The starting design was a 66-residue minibinder set against a loop-rich face of the Obg domain of the GTPase Obg from Mycolicibacterium vanbaalenii. All structures and binding outcomes described here were computed, not measured.

Target sequence: TRFIDRVVIHARAGNGGNGCASVHREKFKPLGGPDGGNGGRGGSVVFVVDPQVHTLLDFHFHPHVVAPSGKQGAGSNRDGAAGTDLEVKVPDGTVVLDEHGQILADLVGEGTRFEAAAGGRGGLGNAALASRARKAPGFALLGEKGESRDLTLELKTV

Starting binder: MKHKPKLFKKNGEQYLKVPKELFEYYLEDGEDIGKILLERGYISSYEISDDEVIYKLKSKTSIKIV

Computed backbone of the complex, before any changes:
Amino acid sequence: TRFIDRVVIHARAGNGGNGCASVHREKFKPLGGPDGGNGGRGGSVVFVVDPQVHTLLDFHFHPHVVAPSGKQGAGSNRDGAAGTDLEVKVPDGTVVLDEHGQILADLVGEGTRFEAAAGGRGGLGNAALASRARKAPGFALLGEKGESRDLTLELKTV
Amino acid sequence: MKHKPKLFKKNGEQYLKVPKELFEYYLEDGEDIGKILLERGYISSYEISDDEVIYKLKSKTSIKIV
Repeated sequence: TRFIDRVVIHARAGNGGNGCASVHREKFKPLGGPDGGNGGRGGSVVFVVDPQVHTLLDFHFHPHVVAPSGKQGAGSNRDGAAGTDLEVKVPDGTVVLDEHGQILADLVGEGTRFEAAAGGRGGLGNAALASRARKAPGFALLGEKGESRDLTLELKTV
Repeated sequence: MKHKPKLFKKNGEQYLKVPKELFEYYLEDGEDIGKILLERGYISSYEISDDEVIYKLKSKTSIKIV
């Protein structure tokens, strides 16, 4: 039983979406200024204990788990949507190890969660950088990359 | 070309230079952008000089200039 219950997972969280650097351009605008919204955060990869899952077999065939990125911010103060976290179901009793063999977690109990890879932070739109001044700052922050991690899952069974 | 924010590198570090007109405007009537960026972890420091504010960017921070 020990031989079939170890697998390496390649987890990739989503990137944050870029912040928007839009500026409204209308001539008569007393309330004009930067109106770029923030980018959404990237989705995280999260392991979740599910008692209905009994083996790591699916991961041997599908070892890449990728969460979606957040969306770019838009003009008119519209923030980009966050990427949805990817919940990856694992058996009760799954042990998570890093690339050096160090135990990161022992996942016990239904619904126990472990963030395998954190989604990237969404960028700041220019509206967030100039809220009171209402002047365009001339820049926006881009989204940050999500984490990429190689993790070993081990499962001790009967 | 107007005075605009500019990215530059010094000693392997990335910096963002922002013109005084934006800096003074924010300091007079708005929140301190440098403090916000510092508190939120986008920059490691900032420095005010005669004509500009210079932000020292953290390695994960990327900027789009318009």

Target residues are labelled as such; all others are the binder's. S62, K64 and V66 formed backbone hydrogen bonds with target L142, A140 and G138, respectively, while P5, L16, V18 and I63 surrounded target F139. Y25 and Y26 in the first helix met target A133, and Y42 lay against target R121, L124 and L141.

## Variant 1

P5->L, D29->N and S62->V gave a likely better binder than the start, and this became the incumbent. Loop residues L5 and V62 kept their predecessors' contacts, with target G138 and F139 and with target L142, respectively. In the first helix, D29 had grazed target R132, whereas neutral N29 rested on target A133. Nearby, Y25 and Y26 gained hydrogen bonds to the target backbone, although L22 left target P137. No swap could be credited individually.

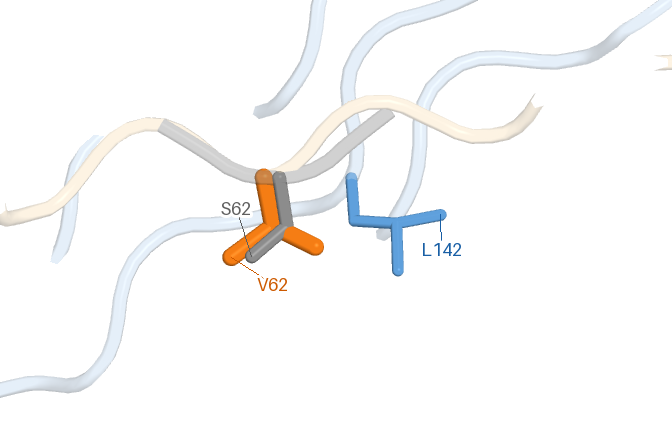
S62->V beside target L142, with the old side chain gray, the new one orange and the target blue. Each close-up shows one of several predicted models, with close polar atoms joined by dashes; the discussion ignores those that don't recur across predictions.

## Variant 2

For T61->L, the predicted verdict was a greatly impaired binder. Loop residue T61 had touched target L141, but the variant could not be placed reliably. The larger, nonpolar leucine may have fitted this loop poorly.

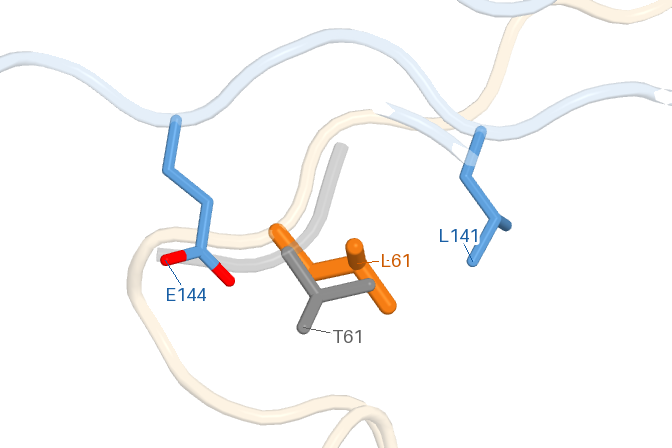
T61->L with target L141 and E144.

## Variant 3

V62->I was predicted to roughly match the incumbent and was not kept. Isoleucine preserved the backbone bond and packing with target L142, so its extra carbon apparently added little. T61 lost contact with target L141 at no evident net cost.

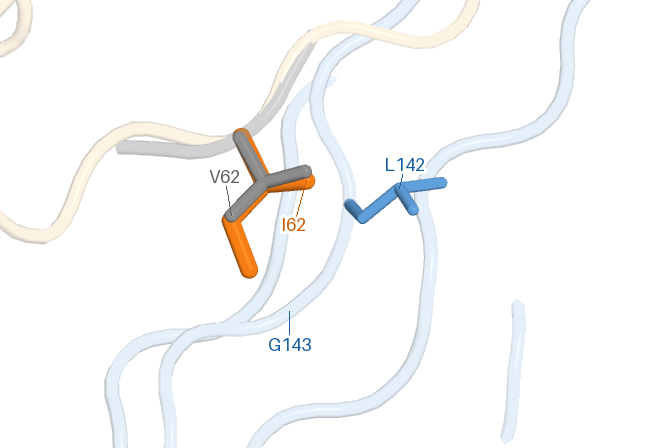
V62->I with target L142 and G143.

## Variant 4

L5->M, K60->N and K64->F made a likely far poorer binder than the incumbent. L5 had contacted target G138 and F139, loop residue K60 target E144, and strand residue K64 target A140 and L142. No dependable pose emerged. Removing positive charge near target E144 was one possible cause.

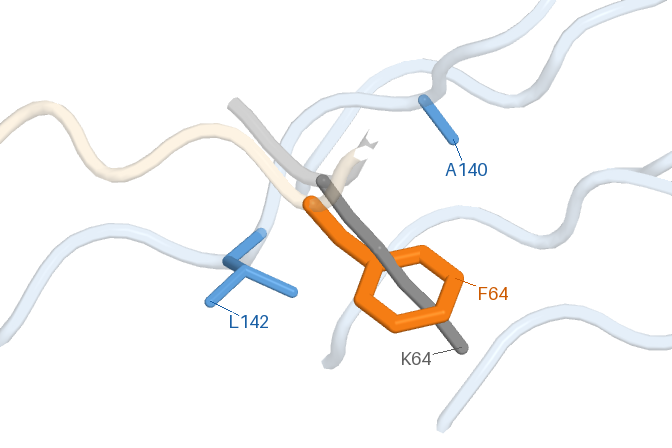
K64->F with target A140 and L142.

## Variant 5

The computed verdict on R40->L with V66->L was severe impairment. R40, in the second helix, had made a backbone hydrogen bond to target R121, and terminal V66 had sat against target A21 and G138. The new arrangement was too uncertain to explain the loss.

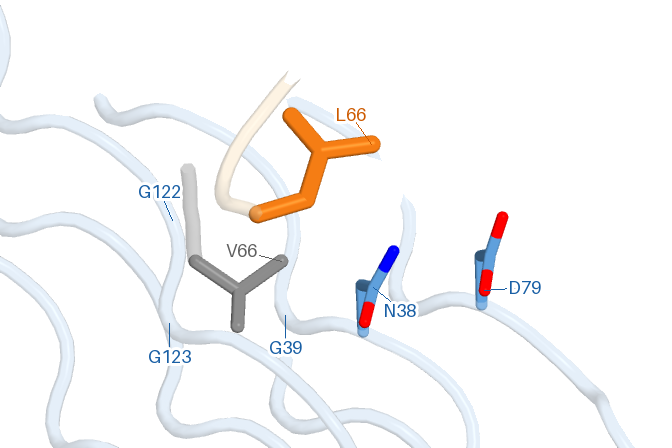
V66->L with target N38, D79 and G122, the old binder overlaid on the new pose.

## Variant 6

Y42->L, V53->I and V62->A were predicted to underperform the incumbent badly, leaving no credible pose. Besides its packing, loop residue Y42 had hydrogen-bonded to the backbone of target G122, which a leucine side chain cannot do. Alanine offered target L142 less surface than V62, while strand residue V53 had lacked steady target contact. Any of the three could have contributed.

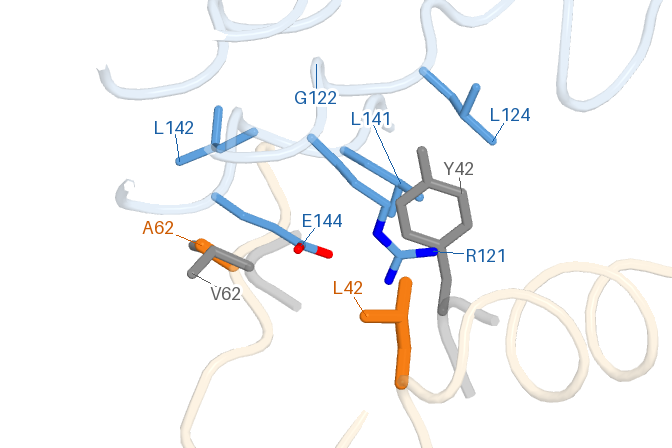
Y42->L and V62->A with target R121, G122, L124, L141 and L142.

## Variant 7

L5->P, Y26->F and N29->D yielded a likely poorer binder. Y26 had lain against target A130, A133 and P137 and bonded to the backbone of target K135 and A136; F26 held no steady contact here. P5 touched target G138 but not F139, and D29 traded packing on target A133 for a hydrogen bond to target S131. Y25 also lost its bonds to the target backbone, suggesting that the swaps together had shifted the first helix.

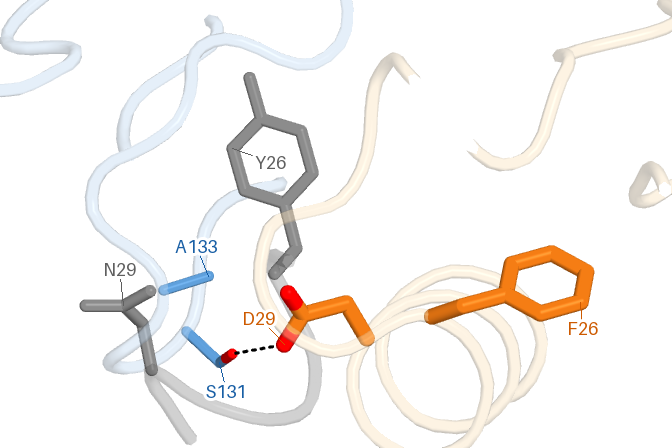
Y26->F and N29->D with target S131 and A133, the old binder overlaid on the new pose.

## Variant 8

For N29->E with I65->Q, the modelled verdict was a greatly impaired binder. N29 had rested on target A133, and I65, in the last strand, had only brushed target G138 and F139. Added charge or lost strand hydrophobicity might have mattered, but no trustworthy pose distinguished them.

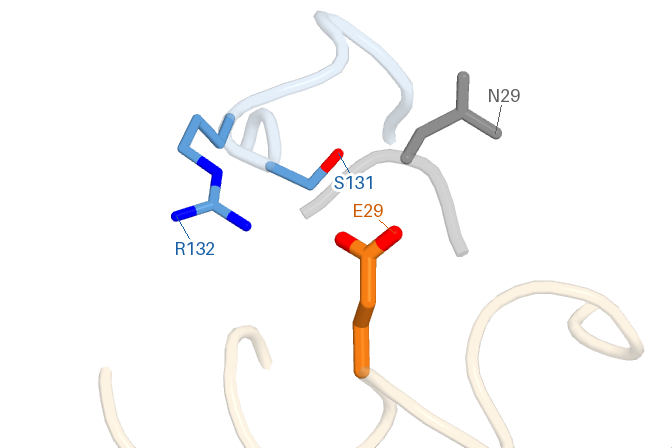
N29->E with target S131 and R132, the old binder overlaid on the new pose.

## Variant 9

Y26->D was predicted to underperform the incumbent. Aspartate kept none of the ring's contacts, and Y25 lost its bonds to target R134 and K135. A new salt bridge from E24 to target K135, and packing of F23 on target P137, did not compensate. A short, charged side chain probably could not cover this target loop as a ring had.

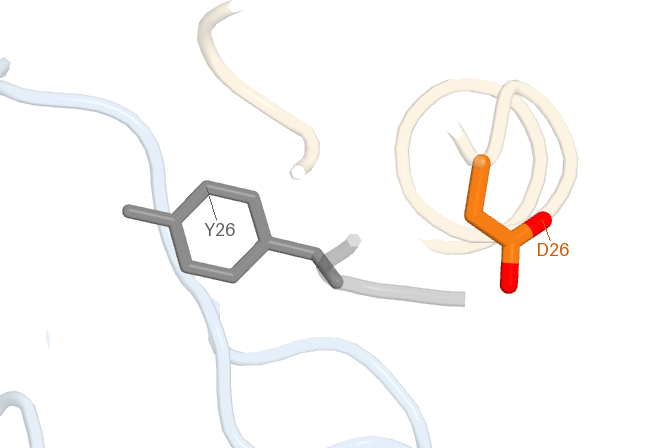
Y26->D, the old binder overlaid on the new pose, with no target residue near enough to draw.

## Variant 10

Y26->F and V66->E produced a likely slightly better binder, and both were carried forward. F26 nestled against target A130, A133, K135, A136 and P137 without tyrosine's hydrogen bonds, while E66 retained valine's contacts with target A21 and G138. Neither swap was isolated, but the hydroxyl appeared dispensable. Unlike in variant 7, F26 was accompanied by L5 and N29, which may have helped seat it.

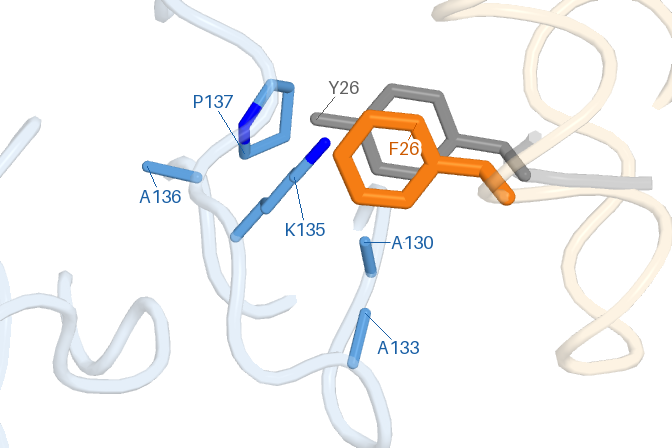
Y26->F with target A130, A133, K135, A136 and P137.

## Variant 11

The predicted verdict on I63->F with I65->Y was severe impairment. I63 had packed against target F139 and L141, whereas I65 was peripheral. Two aromatic rings may have crowded the last strand, though the complex was too uncertain to confirm this.

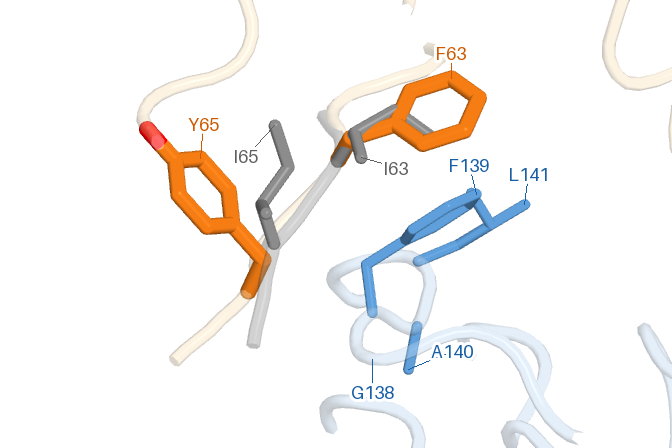
I63->F and I65->Y with target G138, F139, A140 and L141.

## Variant 12

F26->Y, K64->I and E66->I were computed to fall far behind the incumbent, with no reliable placement. K64 and E66 had paired with the backbone of target A140 and G138. Because tyrosine had been accommodated at position 26 earlier, the isoleucines were the likelier suspects.

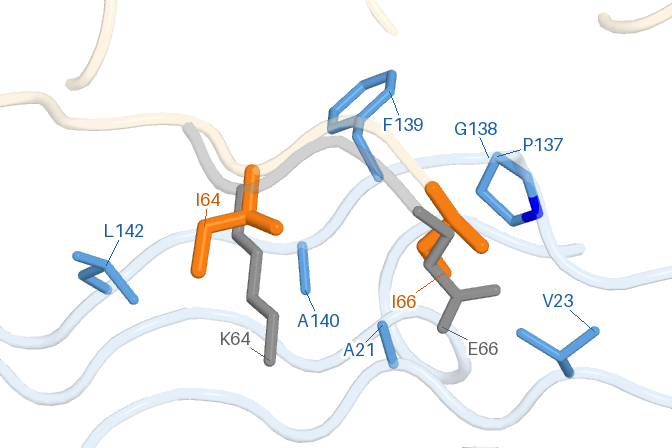
E66->I and K64->I with target A21, G138, F139, A140 and L142.

## Variant 13

Y42->L, K64->I and I65->K gave a likely far poorer binder without a convincing pose. The swaps removed the ring beside target R121, L124 and L141, replaced the lysine on target L142, and introduced charge where I65 had skimmed target F139. Their effects could not be separated.

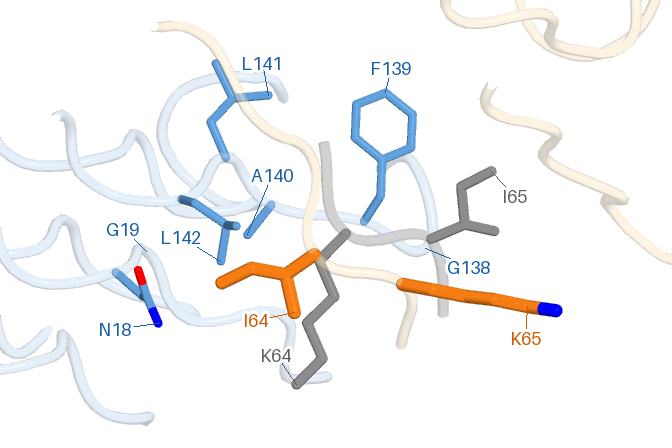
K64->I and I65->K with target G138, F139, A140 and L142.

## Variant 14

For K64->I with E66->I, the expected result was a greatly impaired binder. The former pairing with target A140 and G138 could no longer be modelled with confidence. The loss in variant 12 therefore had not required F26->Y.

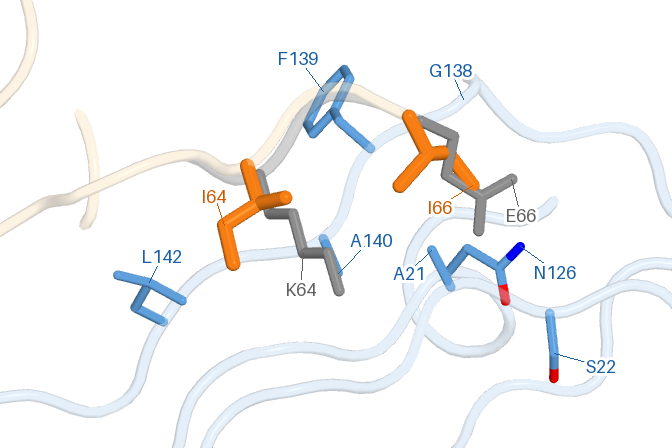
E66->I and K64->I with target A21, G138, A140 and L142.

## Variant 15

K60->A and K64->I were predicted to trail the incumbent by a wide margin. The lysines had lain against target E144 and L142, respectively, and their replacements left the pose unresolved. K64->I was again present, although shortening K60 could also have hurt.

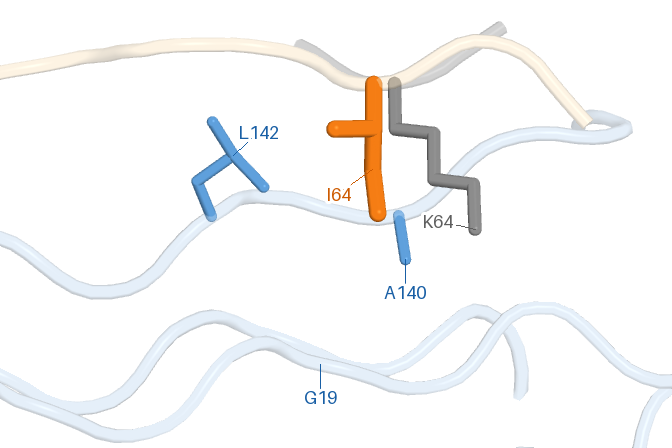
K64->I with target G19, A140 and L142.

## Variant 16

E66->I alone made a likely better binder and became the new incumbent. I66 kept the backbone bond to target G138 and the packing on target A21 and G138, and also reached target F139. R40 gained contact with target L124, while I33 left target L129 and L37 left target L141. Isoleucine plausibly suited the nonpolar patch at the terminus better than glutamate. This result pointed to K64->I as the damaging swap in variant 14.

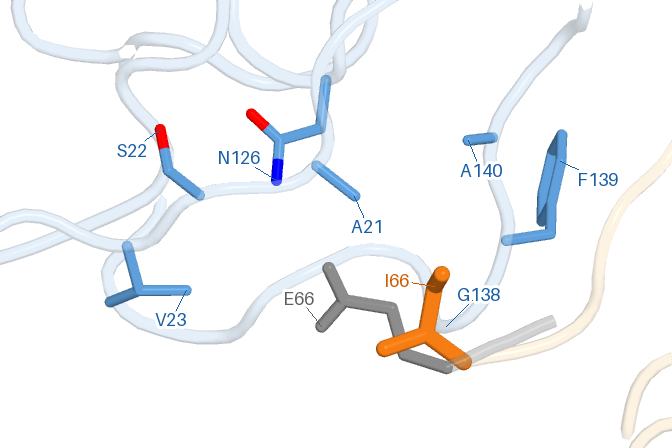
E66->I with target A21, G138, F139 and A140.

## Variant 17

The computed verdict on K64->S was an impaired binder. Serine preserved the backbone bond to target A140 and contact with target L142, so its own contacts did not explain the decline. Elsewhere, K60 left target E144, I66 exchanged packing on target G138 for target A140, and E31 gained a salt bridge to target R132. Lysine's length or charge may have helped position the strand.

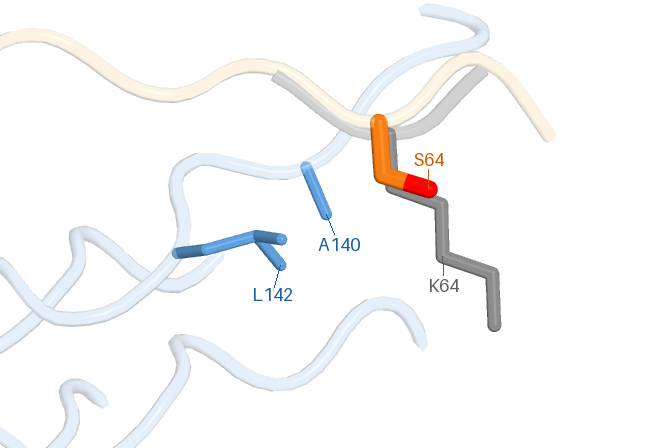
K64->S with target A140 and L142.

## Variant 18

I36->L, L37->W and I65->H were predicted to underperform the incumbent severely. In the second helix, I36 and L37 had both met target L129, and L37 also target F139; I65 had made only marginal contact. Tryptophan may have been too bulky, but without a dependable pose the cause remained open.

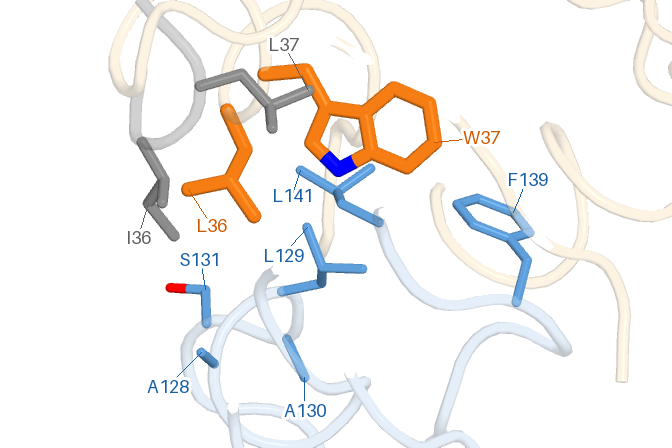
L37->W and I36->L with target A128, L129, F139 and L141.

## The resulting design

Variant 16 was the best overall, predicted to bind far better than the start, with moderate confidence in its modelled interface. Its net swaps were P5->L, Y26->F, D29->N, S62->V and V66->I.

Final binder: MKHKLKLFKKNGEQYLKVPKELFEYFLENGEDIGKILLERGYISSYEISDDEVIYKLKSKTVIKII

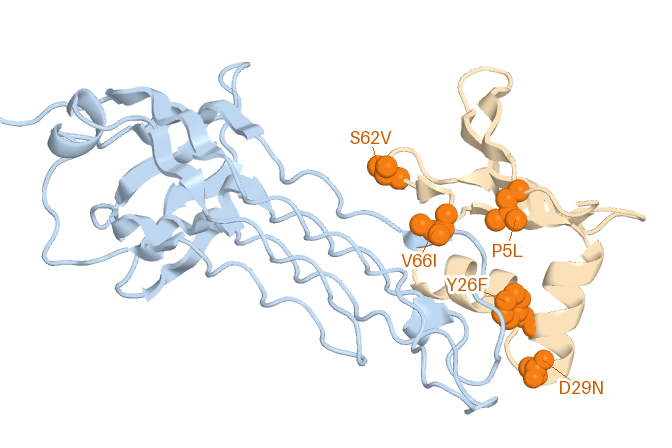
The final complex, with the target pale blue, the binder pale orange and side chains that differ from the start as orange spheres.

The predictions favored a binder that paired its backbone with target L142, A140 and G138 through positions 62, 64 and 66. Valine or isoleucine served at 62, lysine at 64 and isoleucine at 66. Aliphatic side chains at 5, 16, 37 and 63 gathered around target F139. Against the target loop from A130 to P137, the models favored an aromatic ring at 26, alongside Y25, neutral N29 and hydrogen-bonding E31. Y42 covered target R121, L124 and L141, and K60 met target E144, though neither was varied alone.

The predictions argued most directly against aspartate at 26, leucine at 61, and serine or isoleucine at 64. Bulky aromatics at 37, 63 or 64, leucine at 40 or 42, and replacements of K60 or I65 also accompanied large predicted losses, but only in combination with other swaps.